Student: The target is a putative two-component sensor histidine kinase from Rhodocyclales, possibly just one domain: MRILVIDDDVDGADALAALLTQSGHDVEVAYEGSQALGLSFAAEAAIVDLTMPAMDGFEVARRLRQAYGASLRLIAFSGHDDDVTKRRVKVDFDGYLRKPASLADIYKALQR
The starting binder is an antibody Fv, numbered sequentially along each chain: VH: EVQLQQSGTVLARPGASVKMSCEASGYNLTGSSIHWVKQRPGQGLEWIGAIRLSSGSTSYIQKFKGKAKLTAVTSTTSVYMELSSLTNEDSAVYYCTLNRNRHGNSYWGQGTLVTVSA VL: EIVLTQSPVTLSVTPGDSVSLSCRASRDVVKNVHWFQQTSHESPRLLIKYASESVSGIPSRFSGSGSGTDFTLSINSVETEDFGMYFCQQFYLMIATFGGGTKLEIK
How does it sit?

Tutor: VH meets an acidic strand, where VH Arg52 forms salt bridges with target Asp26 and Glu28. VL lies against the helices carrying target Ser34, Leu37 and Arg63, and its third CDR follows the loop around target Ser40. All structures and outcomes here are computed by a predictive model, not measured.

Student: The first mutant is VH Ser55Arg + VL Met94Phe. The serine grazes target Asp26; the methionine rests on target Ser40, Phe41 and Ala42. Does it gain or lose affinity?

Tutor: It loses a great deal of predicted affinity, and no reliable placement emerges. A rigid ring may fit that loop less well than flexible methionine, but either replacement could be responsible.

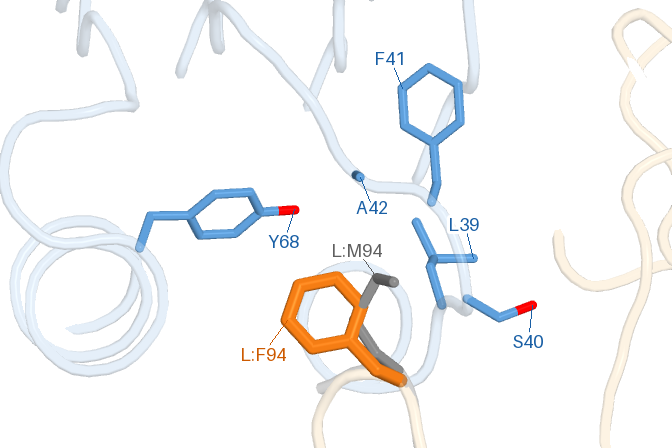
VL Met94Phe near target Ser40, Phe41 and Ala42, with the old side chain gray, the new one orange and target residues blue. Each close-up shows one of several predicted models, with close polar atoms joined by dashes; the text goes by what most predictions agree on, which may be fewer bonds.

Student: Rate VH Arg52Tyr + VH Asn101Asp as positive, negative or null. Besides its salt bridges, the arginine touches target Phe41; the asparagine has no stable contact.

Tutor: Negative for predicted affinity, with the docking left uncertain. Removing a positive charge and adding a negative one probably suits the acidic strand poorly.

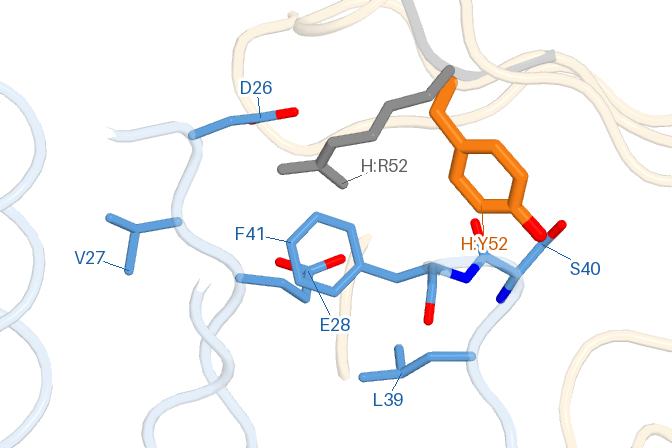
VH Arg52Tyr, overlaid on the earlier pose, near target Asp26, Glu28 and Phe41.

Student: VL Asp28 forms a salt bridge with target Arg63. Does VL Asp28Lys tighten or loosen the modelled complex?

Tutor: It loosens the modelled complex greatly, leaving no trustworthy pose. Lysine gives up the charge pairing and would presumably repel the arginine.

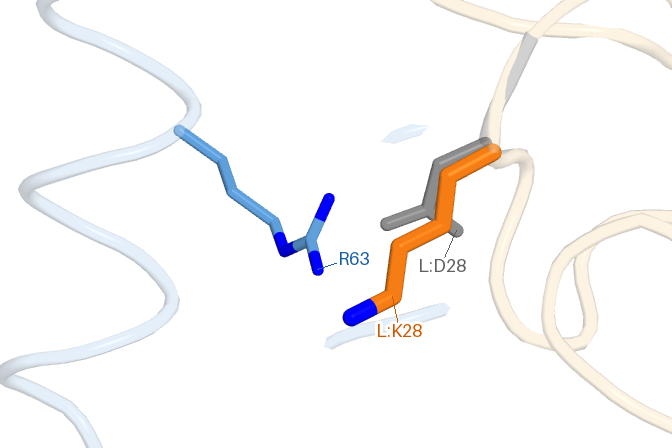
VL Asp28Lys, overlaid on the earlier pose, beside target Arg63.

Student: And your verdict on VL Asp28Leu, at that same bridge: help, hindrance or neither?

Tutor: A major hindrance to predicted binding, again without a settled pose. Leucine is uncharged, so losing the aspartate seems costly even without repulsion.

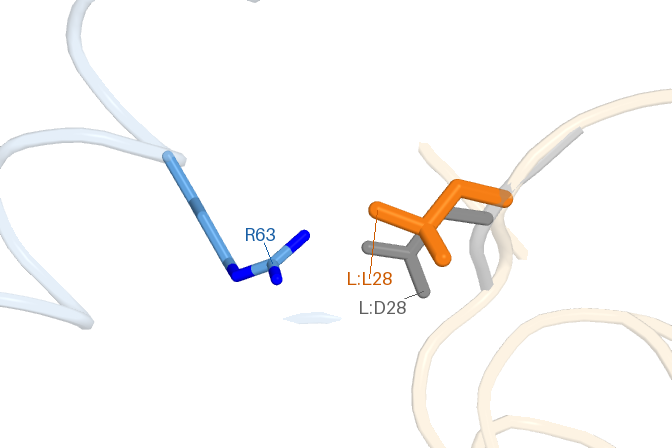
VL Asp28Leu, overlaid on the earlier pose, beside target Arg63.

Student: VL Val30 leans against target Met55 and Arg63. Does VL Val30Thr bind less well than the running best, still our starting design?

Tutor: No, it is predicted to bind far better and becomes the running best. Threonine contacts target Ser34 instead, while VL Asn32 and Tyr50 stop packing there. VH Ser33 and His35 gain hydrogen bonds to target Ser40. Swapping a methyl for a hydroxyl may let the whole Fv settle differently.

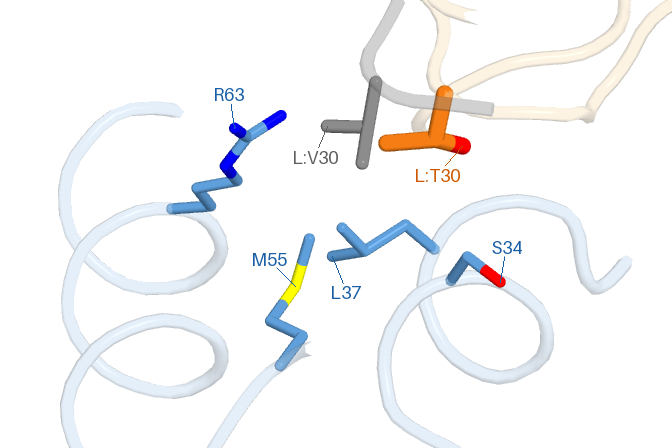
VL Val30Thr among target Ser34, Leu37, Met55 and Arg63.

Student: VH Arg52Lys changes the residue bridging target Asp26 and Glu28. Does affinity rise or fall against the running best?

Tutor: Predicted affinity falls sharply, and the model cannot place the binder reliably. Charge alone seems insufficient: arginine's broad guanidinium group can probably engage both carboxylates in a way lysine cannot.

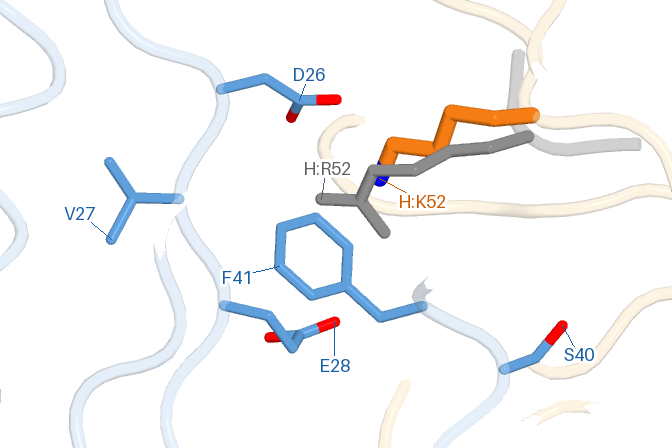
VH Arg52Lys, overlaid on the earlier pose, near target Asp26, Glu28 and Phe41.

Student: How would you rate VH Arg52Tyr + VL Tyr92Arg? Alongside that same arginine, it replaces a tyrosine that touches target Leu37 and hydrogen-bonds to target Arg63.

Tutor: Strongly negative in the prediction, with no dependable pose. Tyrosine cannot form the salt bridges, and the new arginine would approach a like charge. Either could explain it.

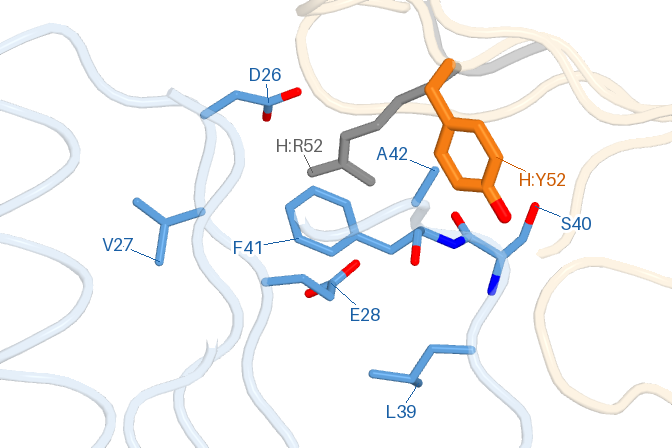
VH Arg52Tyr, overlaid on the earlier pose, near target Asp26, Glu28 and Phe41.

Student: Does VH Gly31His + VH Ser106Ile tighten or loosen things? The glycine just brushes target Glu28, and the serine makes no lasting contact.

Tutor: It tightens the modelled complex, and both replacements carry forward. Histidine lies against target Glu28 and hydrogen-bonds to it and to the target Val27 backbone. VH Arg52 also gains packing against that glutamate. Isoleucine stays off the target, so histidine is the likelier contributor, though neither is tested alone.

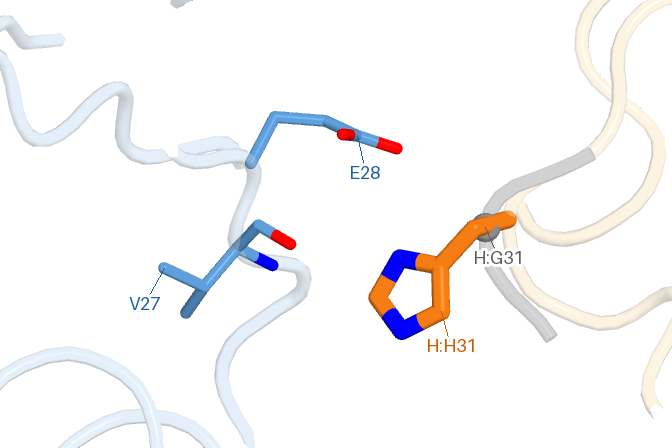
VH Gly31His beside target Val27 and Glu28.

Student: VL Phe91 covers target Gly38, Leu39 and Ser40. Is VL Phe91Trp a help or a hindrance?

Tutor: A large hindrance, the model predicts. Tryptophan keeps only the Gly38 contact, and VH Asn101 loses a hydrogen bond it has by now formed to the target Ser40 backbone. The bigger ring probably cannot nestle against this stretch.

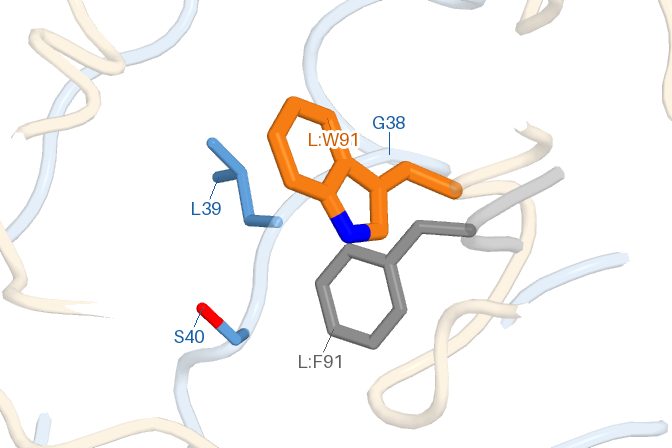
VL Phe91Trp against target Gly38, Leu39 and Ser40.

Student: VL Tyr92Ser replaces the tyrosine touching target Leu37 and Arg63. Does it bind less well than the running best?

Tutor: Yes, much less well by prediction, and its placement is uncertain. Serine keeps a hydroxyl but probably lacks the reach for the arginine and the ring surface for the leucine.

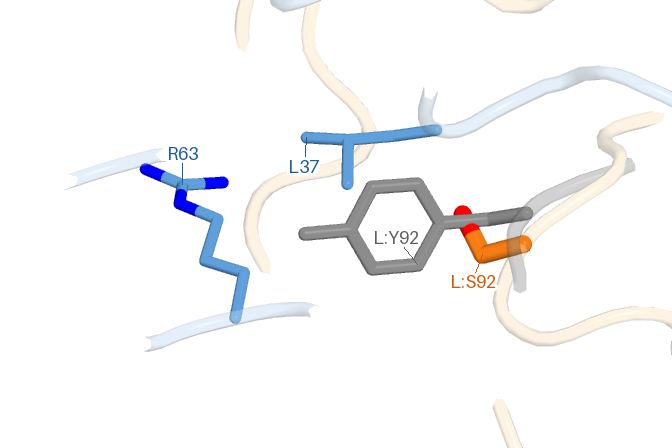
VL Tyr92Ser, overlaid on the earlier pose, near target Leu37 and Arg63.

Student: In VH Asn99Leu + VL Ala96Gly, the asparagine only skims target Ser40 and the alanine has no steady contact. Is affinity gained or lost?

Tutor: It gains predicted affinity, making this the running best. Leucine still only skims Ser40 and glycine adds no contact, so the contacts don't explain the gain or show which replacement matters.

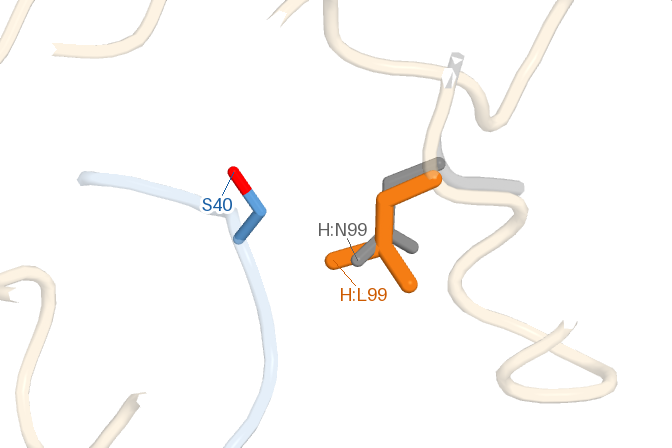
VH Asn99Leu near target Ser40.

Student: Rate VL Thr30Met + VL Asn32Glu. The threonine touches target Ser34; the asparagine hydrogen-bonds to that residue's backbone and rests on target Gly38.

Tutor: Very negative for predicted affinity, with no convincing pose. Both side chains grow longer, perhaps crowding the helix, and glutamate cannot donate a hydrogen bond as asparagine can. Their shares are unknown.

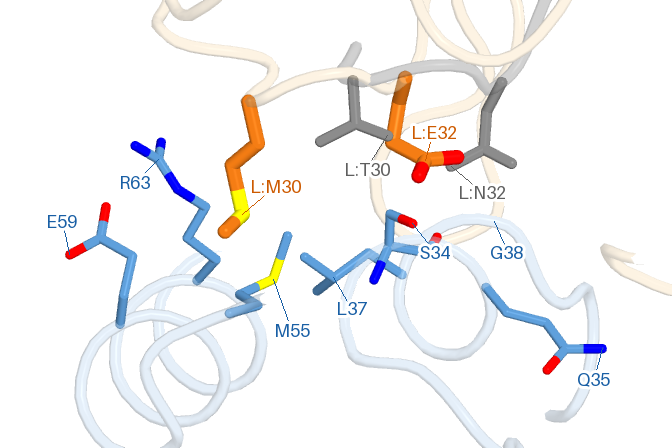
VL Thr30Met + VL Asn32Glu near target Ser34, Leu37 and Gly38.

Student: VH Ser54 hydrogen-bonds to target Asp26. VL Leu93 contacts target Leu37, Leu64 and Ala67, with a backbone-to-backbone hydrogen bond to Leu37. Does VH Ser54Asn + VL Leu93Gly tighten or loosen the complex?

Tutor: It loosens the modelled complex considerably. Both hydrogen bonds survive, but the leucine's packing disappears. Uncovering that hydrophobic patch is the likelier cause, though asparagine may contribute.

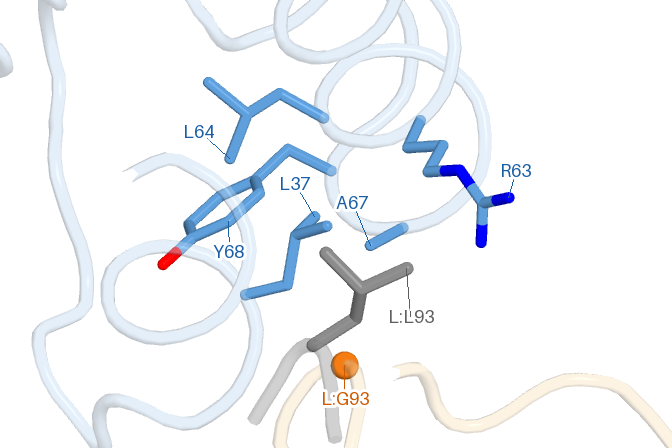
VL Leu93Gly facing target Leu37, Leu64 and Ala67.

Student: What is your verdict on VH Arg52Trp + VH Leu99Phe? The arginine holds target Asp26, Glu28 and Phe41, while the leucine grazes target Ser40.

Tutor: A severe hindrance to predicted binding. Tryptophan hydrogen-bonds to target Ser40 and lies along Ser40 to Ala42, and phenylalanine also reaches Ser40. But the salt bridges vanish, as do hydrogen bonds from VH Ser54 to target Asp26 and from VH Ser33 to the Ser40 backbone. New packing apparently cannot repay that.

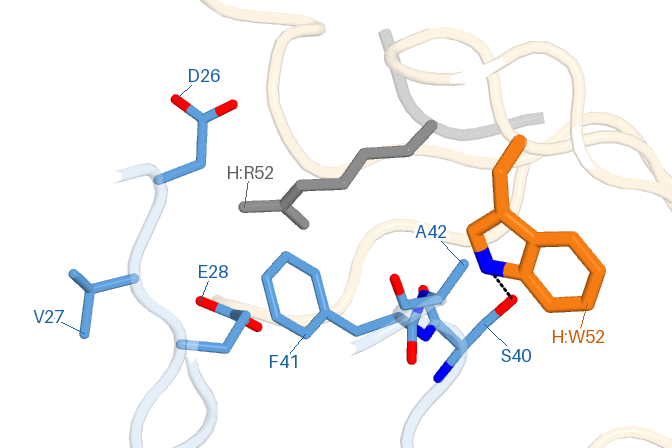
VH Arg52Trp near target Asp26, Glu28, Ser40 and Phe41.

Student: VH Arg52Tyr + VL Phe91Leu changes that arginine and the ring covering target Gly38 to Ser40. Does it bind less well than the running best?

Tutor: Yes, far less well in the model. Tyrosine retains only target Phe41, leucine scarcely reaches target Leu37 and Gly38, and VH Ser33 loses its bonds to target Ser40. Both sites probably suffer, though their effects cannot be separated.

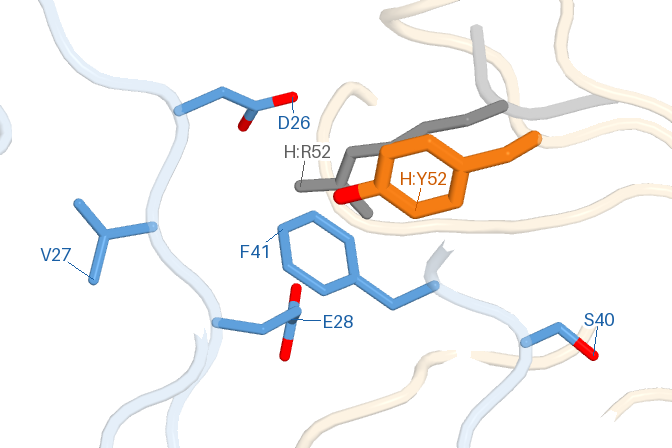
VH Arg52Tyr near target Asp26, Glu28 and Phe41.

Student: VH Ser57 now touches target Arg2. Does VH Ser57Trp gain or lose affinity?

Tutor: It loses predicted affinity. Tryptophan keeps Arg2 and adds target Ala42, but VH Arg102 lets go of target Glu28 and Val29, and VL Met94 loses a contact with target Tyr68. The bulk may nudge the Fv out of position.

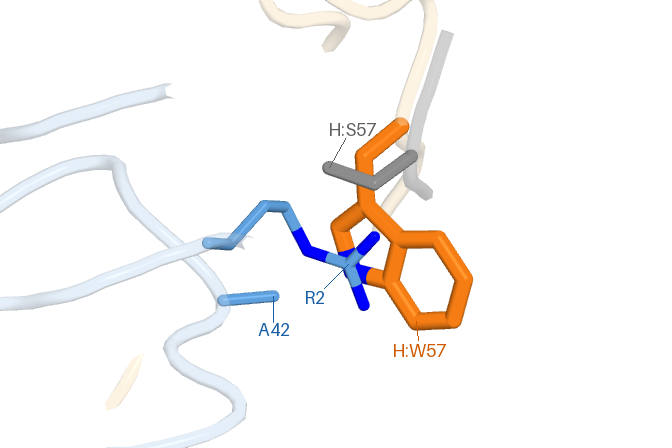
VH Ser57Trp near target Arg2 and Ala42.

Student: Rate VH Asn28Thr + VH Arg102Lys. The asparagine has no regular contact; the arginine forms a salt bridge with target Glu28 and touches target Val29.

Tutor: Null, most likely: predicted affinity is about the same, so the running best stays. Neither new residue holds the target steadily, and VL Met94 loses target Tyr68. This salt bridge seems dispensable, unless threonine compensates.

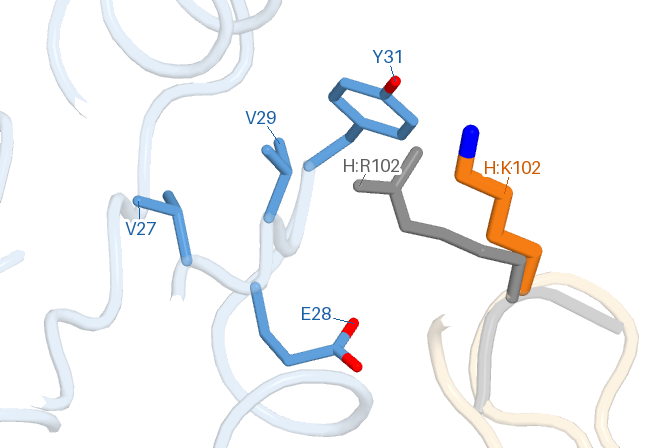
VH Arg102Lys near target Glu28 and Val29.

Student: Which design comes out best overall?

Tutor: The one carrying VH Gly31His + VH Asn99Leu + VH Ser106Ile + VL Val30Thr + VL Ala96Gly. Its interface is confidently modelled, and it is predicted to bind far better than the start.
Its sequence is: VH: EVQLQQSGTVLARPGASVKMSCEASGYNLTHSSIHWVKQRPGQGLEWIGAIRLSSGSTSYIQKFKGKAKLTAVTSTTSVYMELSSLTNEDSAVYYCTLLRNRHGNIYWGQGTLVTVSA VL: EIVLTQSPVTLSVTPGDSVSLSCRASRDVTKNVHWFQQTSHESPRLLIKYASESVSGIPSRFSGSGSGTDFTLSINSVETEDFGMYFCQQFYLMIGTFGGGTKLEIK

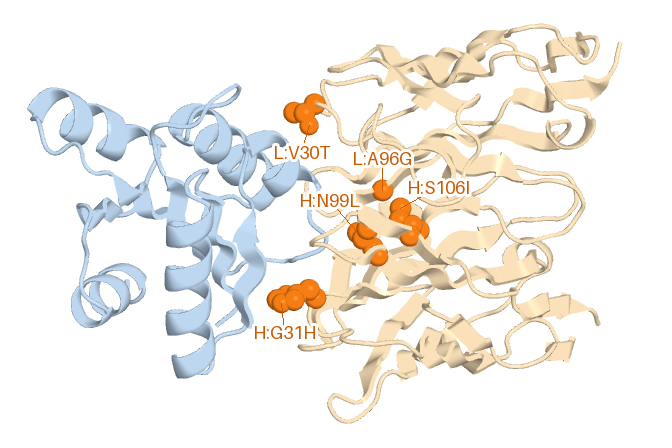
The final complex, with the target pale blue, the binder pale orange and side chains that differ from the start as orange spheres.

Student: So what does this target want from a binder?

Tutor: The predictions favor matched charges at two sites: arginine specifically at VH 52, facing target Asp26 and Glu28, and aspartate at VL 28, facing target Arg63. Between them they favor well-fitted hydrophobic and aromatic side chains: VL Phe91 over target Gly38 to Ser40, VL Tyr92 against target Leu37 and Arg63, and probably VL Leu93 on the Leu37, Leu64 and Ala67 patch.

Small, polar threonine at VL 30 gives the largest predicted gain. Hydrogen bonds complete the modelled interface, with VH His31 and Asn101 meeting target Glu28, and VH Ser33, His35 and Asn101 meeting target Ser40.

The predictions argue against removing either charged anchor, trimming VL 92, or putting tryptophan at VL 91 or VH 57. On the weaker evidence of paired replacements, they also discourage stripping the side chain from VL 93, lengthening VL 30 and 32, or placing a ring at VL 94.